Edits to a nanobody directed at archaeal MoaE

A tryptophan in a β-strand is the landmark of the surface considered here, which also takes in neighboring loops and helices. The target is MoaE, an archaeal molybdenum cofactor biosynthesis protein, and the binder is a 115-residue nanobody. All structures and outcomes come from computation, and none has been measured.

Target sequence: MIRVTKNDFSVEEELRHLKNPSVGGIVTFVGVVRAESEERLVDSMEIEVYPEMAEKQLQIIRGEAIKKFSVEEILIVHRYGDLMVGDNIVLIAVSARHRDSAFDACRYVIDELKKRVPIWKKEHTPTGACWVEVGRPDEN

Starting nanobody: QVQLQESGGGLVQAGGSLRLSCAASGSDSSISFGTWYRQAPGKQREWVATMNSSDRKKYASSVEGRFTLSRDNAKNTVYLQMNSLKPEDTAVYYCNLDIDGEEYWGQGTQVTVSS

Predicted structure:
Amino acid sequence: MIRVTKNDFSVEEELRHLKNPSVGGIVTFVGVVRAESEERLVDSMEIEVYPEMAEKQLQIIRGEAIKKFSVEEILIVHRYGDLMVGDNIVLIAVSARHRDSAFDACRYVIDELKKRVPIWKKEHTPTGACWVEVGRPDEN
Amino acid sequence: QVQLQESGGGLVQAGGSLRLSCAASGSDSSISFGTWYRQAPGKQREWVATMNSSDRKKYASSVEGRFTLSRDNAKNTVYLQMNSLKPEDTAVYYCNLDIDGEEYWGQGTQVTVSS
């Protein structure tokens, strides 16, 4: 279940899609816009995406993680556009029979997303704007 | 009307390099996204790399570290520098440009990497 959208989302509502009698656990990662990055105040974040290709890459990553970790389902919702401090950026939720698989798959998905998906984040500060680089210490 | 001209393909030995070019004519507008795809015979078209209007880039894992996107705004051209080429890079390479919310496709250029 993959969605790339400008619209805000509810974590609680999205997690209802993962309910299933065979699920023993759900692991979630929620990325949010922080008020401070690299010792600077952050006013807002602009997220640019190539939407169709981002969805395709997320589907590939989801399929890899399901196969590699034998999890039941992976939900990914990623926002783009103009976001404010405290806004949700991304939800990754993994349902599985066993929690170890769910944690491993969730970690795999966020790490691969940051490397491979055509999504770029720009932070706006009082002194200007800068793009968030992959692997930066403050990166969510 | 916008037209794309792809060039720079050909035959190269494994370990060699090629530079693909994709020049847009017929538009005054800047490129929002510049993307390369490739398609090997009998396979689905695969994404290779994308560059946004601010020159931020993403690459498929199979080409990361070997391929580099760039552009020349004066020539309205996007480039794909392909280094350390492997036989599995053999494919027809397609340029896709997003200009003013419209997608344009090149006709494709053949890249053949011999072992």

Numbering is sequential along each chain and follows no antibody scheme. All edits are in the binder, and each candidate is built on and compared with the running best, initially the starting nanobody.

1. T35L+S54F is computed to be unfavorable. The edits replace small hydroxyl side chains in CDR1 and CDR2 with larger hydrophobic ones. Neither the starting nanobody nor this candidate docks reliably, so contacts cannot explain the difference.

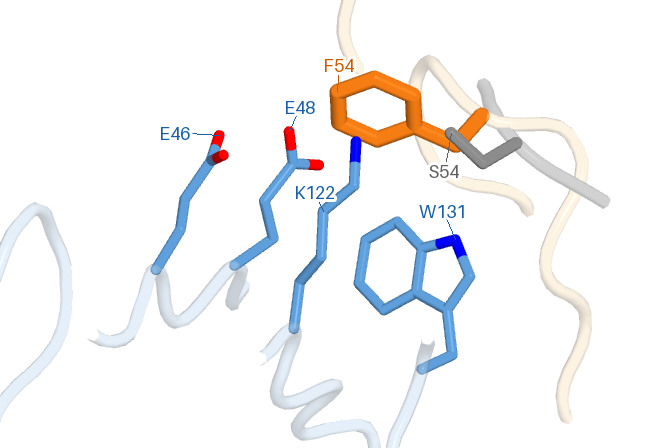
S54F near target E46, E48, K122 and W131, with the old side chain in gray, the new one in orange and target residues in blue. Only one of the repeated predictions is pictured each time, with dashes for its possible hydrogen bonds; the text goes by what most predictions agree on, which may be fewer bonds.

2. With N52R+K58M, computed binding goes down. The pair moves a positive charge within CDR2 and leaves a long nonpolar side chain at 58. The binder's placement remains uncertain, and neither edit can be singled out.

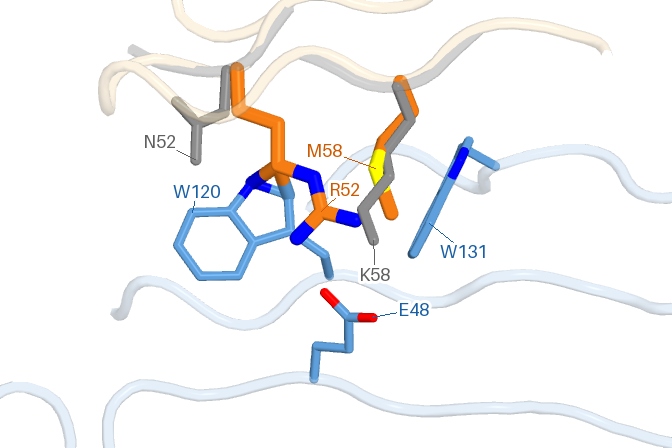
N52R+K58M near target E48, W120 and W131, with the old binder laid onto the new pose.

3. D98L is expected to enhance affinity. A well-defined pose now emerges, in which the new CDR3 leucine rests against target Y50. An aromatic ring is plausibly a better partner for leucine than for aspartate, whose charge is costly to shield from water. This candidate becomes the running best.

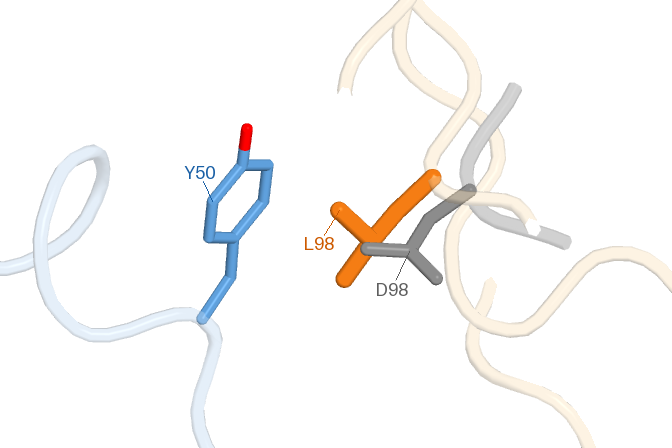
D98L beside target Y50.

4. Y59F is predicted to be tolerated, with essentially no change. The CDR2 tyrosine only grazes target K115, and phenylalanine makes no persistent contact, so the hydroxyl appears to contribute little. The running best keeps Y59.

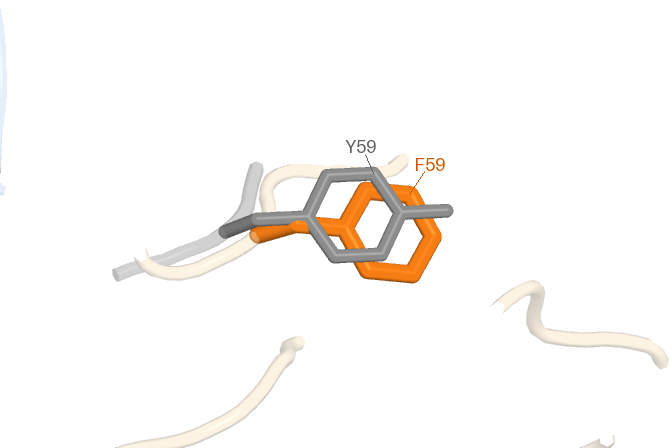
Y59F, with no target residue close enough to be drawn.

5. Computed binding goes down sharply with N52R+K58V. In the running best, binder N52 hydrogen-bonds to target E48 and lies against E48 and W120. Binder K58 hydrogen-bonds to the backbone of target V117 and I119 while leaning on P118 and W120. The candidate has no dependable pose. Arginine may be too long for the asparagine's niche despite the nearby acid, but the edits are not separated.

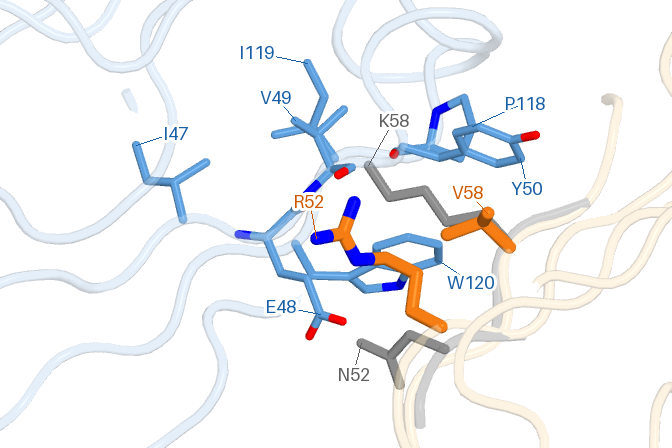
N52R+K58V laid onto the earlier design's pose, near target E48, Y50, P118 and W120.

6. F33V is predicted to be damaging. The CDR1 phenylalanine nestles among target E48, V49, Y50 and W120, and with valine the binder no longer docks convincingly. A short, branched side chain probably cannot span the space between the target's two aromatic residues.

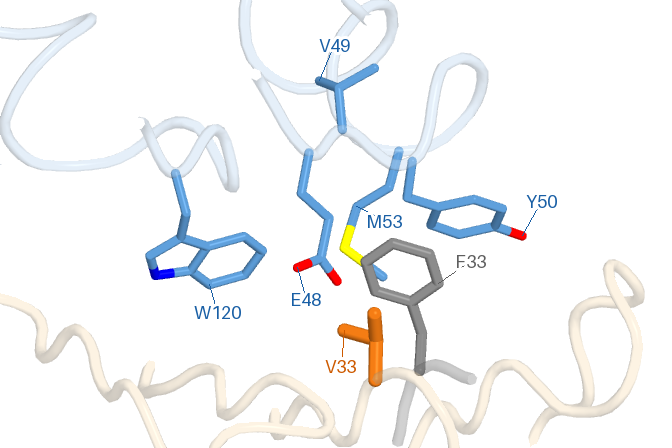
F33V among target E48, V49, Y50, M53 and W120.

7. K58A is computed to be favorable. Alanine gives up the lysine's backbone hydrogen bonds and its contact with target W120, retaining only P118. Elsewhere, binder N96 gains a hydrogen bond to target Y50, and binder T35 eases off target M53. The lost bonds are evidently dispensable, and a small side chain may let CDR2 settle without confining a charge. The running best now carries L98 and A58.

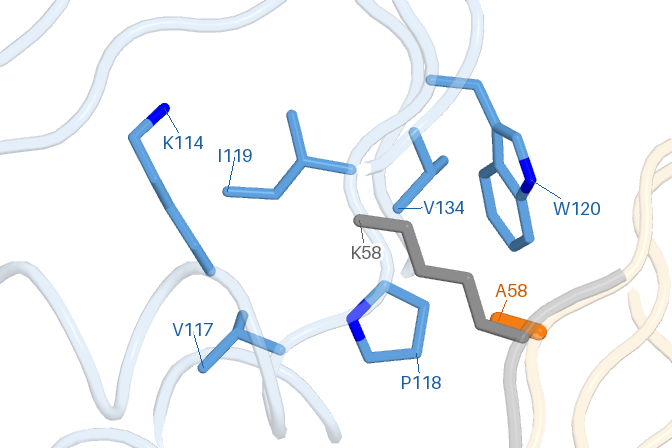
K58A near target V117, P118, I119, W120 and V134.

8. F33N+A58W is expected to reduce affinity greatly. It removes the ring that lies between target Y50 and W120 and puts the largest side chain where alanine meets target P118. No trustworthy pose remains. Lost aromatic packing, crowding at 58 or both could be responsible.

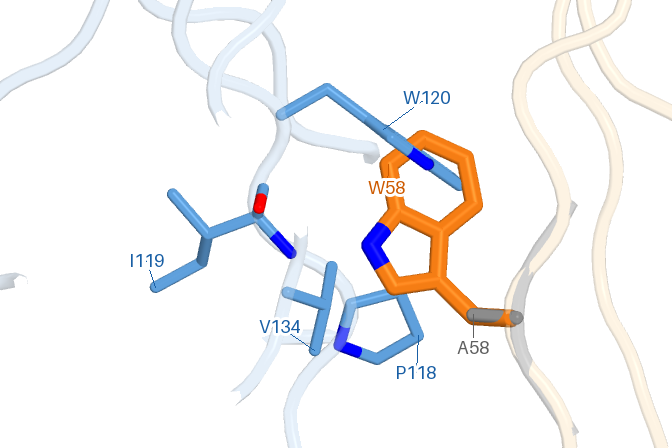
A58W laid onto the earlier design's pose, near target P118, I119, W120 and V134.

9. F33Y leaves computed binding about level. Tyrosine preserves the packing on target E48, Y50 and W120 and adds hydrogen bonds to E48 and the backbone of V49. Binder A58 reaches target W120, but binder T50 stops packing on target M53, as does binder E103 on target Y50. Gains and losses may cancel, and the running best retains F33.

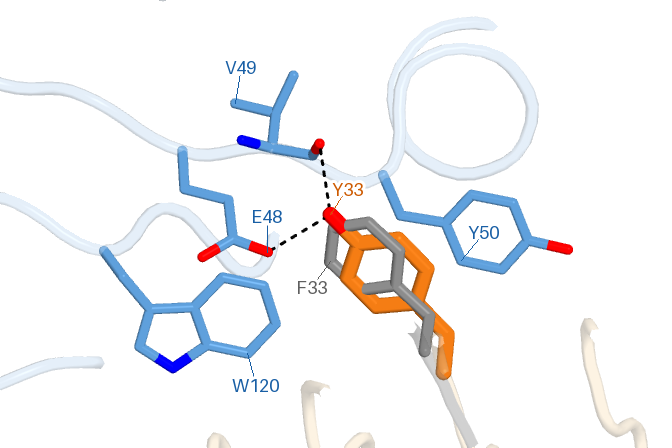
F33Y among target E48, V49, Y50 and W120.

10. D28I+F33Y+K57A is predicted to be advantageous. Y33 makes the same hydrogen bonds as in candidate 9, position 28 in CDR1 stays clear of the target, and A57 in CDR2 only brushes target W120 and V134. The pose shifts, bringing framework Y37 onto target M53 and framework W47 onto target V117. Binder R56 trades packing on target W120 for a backbone hydrogen bond to it, while the binder's T50 and N96 lose their respective contacts with target M53 and Y50. Since F33Y alone is neutral, the gain presumably needs at least one of the other edits. All three enter the running best.

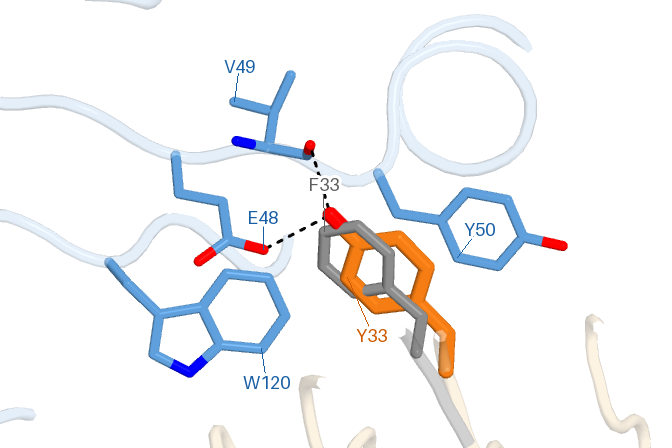
F33Y, one of this candidate's edits, with target E48, V49, Y50 and W120.

11. T35S+Y59F+L98I is computed to be unfavorable. Serine loses the threonine's faint contact with target Y50, F59 still skims target K115, and I98 still meets Y50. However, binder W47 leaves target V117, and binder E103 loses its hydrogen bond to Y50. Y59F was neutral earlier, which casts some suspicion on the other two edits without isolating either.

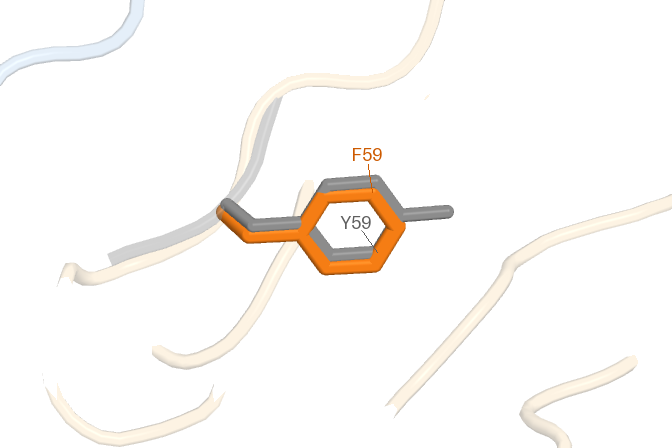
Y59F, with no target residue within drawing distance.

12. For Y59W, computed binding goes down. The larger ring adds only glancing contacts with target V134 and G135. Binder R56 regains packing on target W120, but binder Y37 comes away from target M53. Extra bulk at this edge may disturb the seating of the framework.

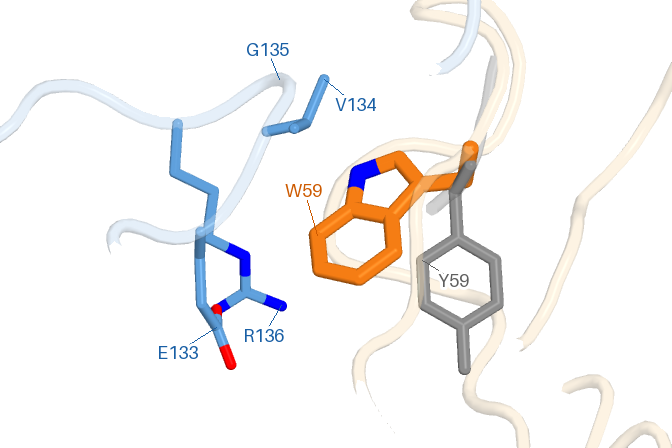
Y59W near target E133, V134, G135 and R136.

13. S54E+D55S+L98P is expected to reduce affinity. E54 forms a new salt bridge with target K122, S55 makes no lasting contact, and P98 still lies on target Y50. Binder A58 picks up target V134, but binder Y33 loses its packing on target E48, and binder E64 approaches the like-charged target E133. The salt bridge does not rescue the combination, perhaps because proline also constrains the CDR3 backbone.

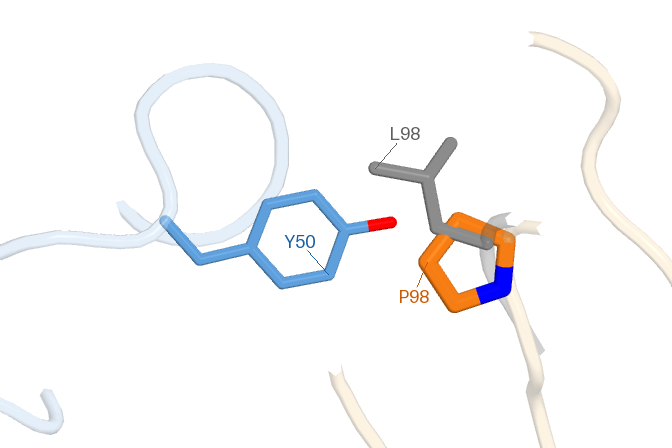
L98P beside target Y50.

14. Y33M is predicted to be severely damaging. Methionine offers neither the flat ring that fits against target Y50 and W120 nor the hydroxyl available to E48 and the V49 backbone, and the pose becomes unreliable. Because phenylalanine and tyrosine perform alike, whereas valine also fares poorly, the ring seems to be the feature that matters.

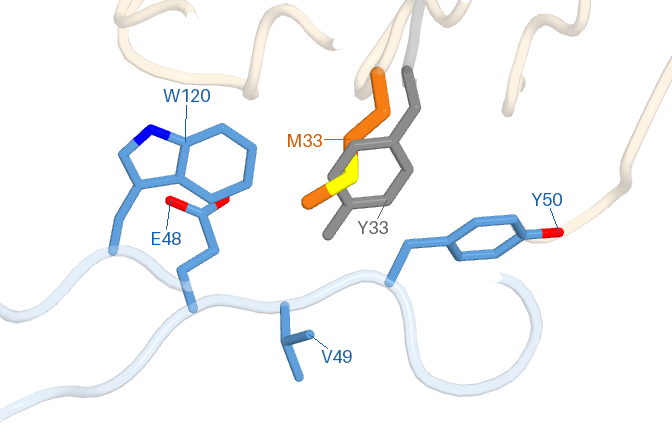
Y33M among target E48, V49, Y50 and W120.

15. L98E is computed to be unfavorable. Glutamate still lies against target Y50, but it brings a negative charge close to target E52. Repulsion is the likely cost, and it may also help explain why replacing the original aspartate was beneficial.

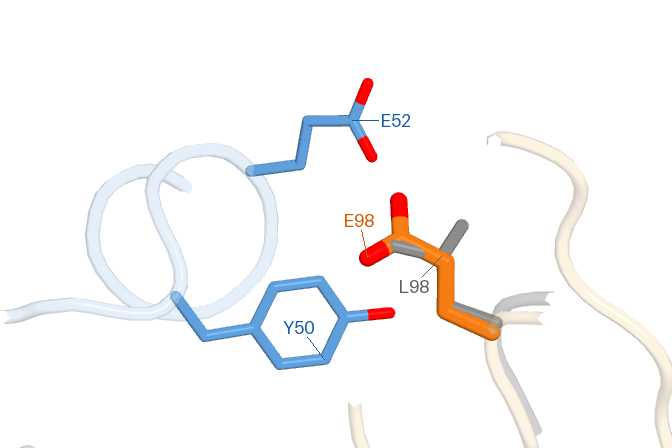
L98E near target Y50 and E52.

16. Computed binding goes down with R56Q+A58P. Glutamine keeps the backbone hydrogen bond to target W120 and the contact with W131, and also packs on W120. Proline adds target V134 to the alanine's partners, P118 and W120. Farther away, binder W47 loses target V117, and binder S61 loses both its packing and its backbone hydrogen bond with target K115. The local gains in CDR2 seem to come at the framework's expense.

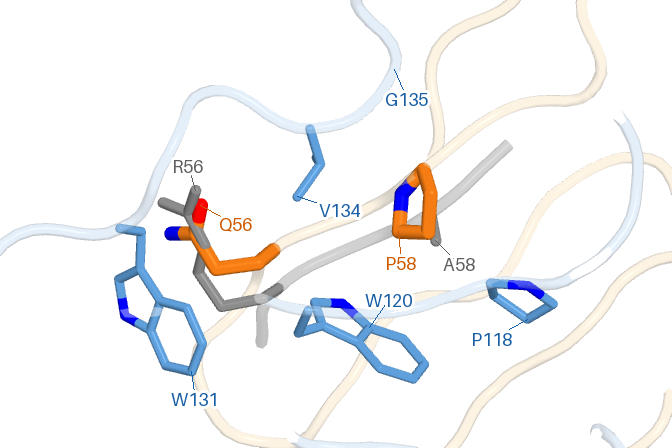
R56Q+A58P near target P118, W120, W131, V134 and G135.

17. S32E+D100R is expected to enhance affinity. Neither position, one in CDR1 and one in CDR3, touches the target consistently before or after, so the contacts do not account for the gain. An effect on loop shape or long-range electrostatics is possible. Both edits join the running best.

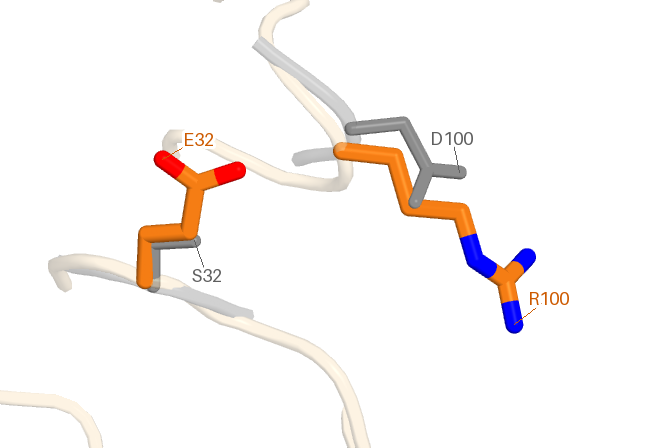
S32E+D100R, with no target residue close enough to be drawn.

18. E32N+L98P is predicted to be damaging. Position 32 remains out of contact, while proline barely reaches target Y50, against which leucine packed. Binder E103 loses its hydrogen bond to Y50, and binder Y33 its packing on target E48. The latter loss also appears in candidate 13, which points toward the shared proline, although it is never tried alone.

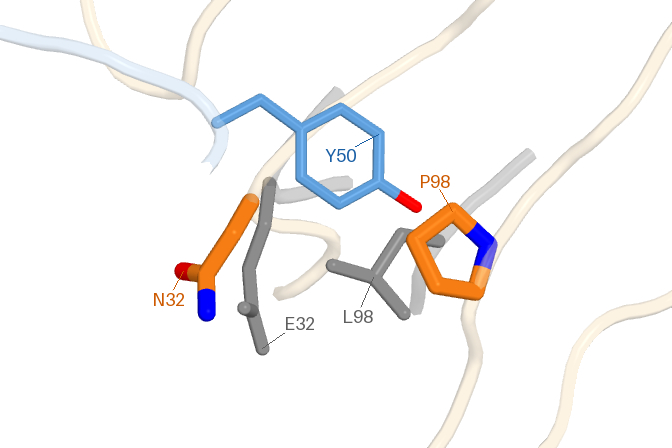
L98P and E32N, shown with target Y50.

Candidate 17 is the overall best, carrying D28I+S32E+F33Y+K57A+K58A+D98L+D100R. Its predicted binding is far better than that of the starting nanobody, and its interface is modelled with confidence.

Final nanobody: QVQLQESGGGLVQAGGSLRLSCAASGSISSIEYGTWYRQAPGKQREWVATMNSSDRAAYASSVEGRFTLSRDNAKNTVYLQMNSLKPEDTAVYYCNLLIRGEEYWGQGTQVTVSS

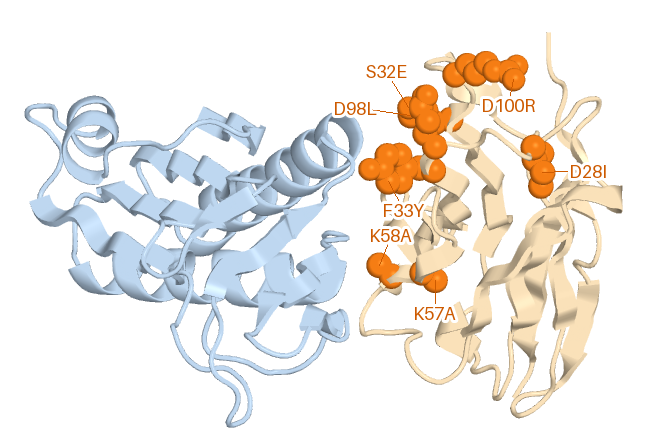
The final complex, with the target in pale blue, the binder in pale orange and side chains that differ from the start as orange spheres.

The predictions favor a binder that engages target W120, Y50 and E48 together. Binder position 33 meets all three and calls for an aromatic ring, with tyrosine and phenylalanine about equal. Target Y50 is further served by leucine at binder 98 and a hydrogen bond from binder E103. In CDR2, N52 hydrogen-bonds to target E48, T50 and N52 lie against W120, and R56 bonds to W120 through its backbone while packing on W131. Alanine is the preferred residue tried at binder 58, facing target P118, W120 and V134. The framework completes the interface, with Y37 on target M53, W47 on M53 and R116 through P118, and S61 on K115.

The predictions disfavor a nonaromatic residue at binder 33, an acid at 98 near target E52, and tryptophan at 59. Arginine at 52, proline at 58 or 98, and tryptophan at 58 also warrant caution, though each appears only alongside other edits. New local contacts, even a salt bridge, do not ensure better computed binding when the aromatic core or the framework loses contacts of its own.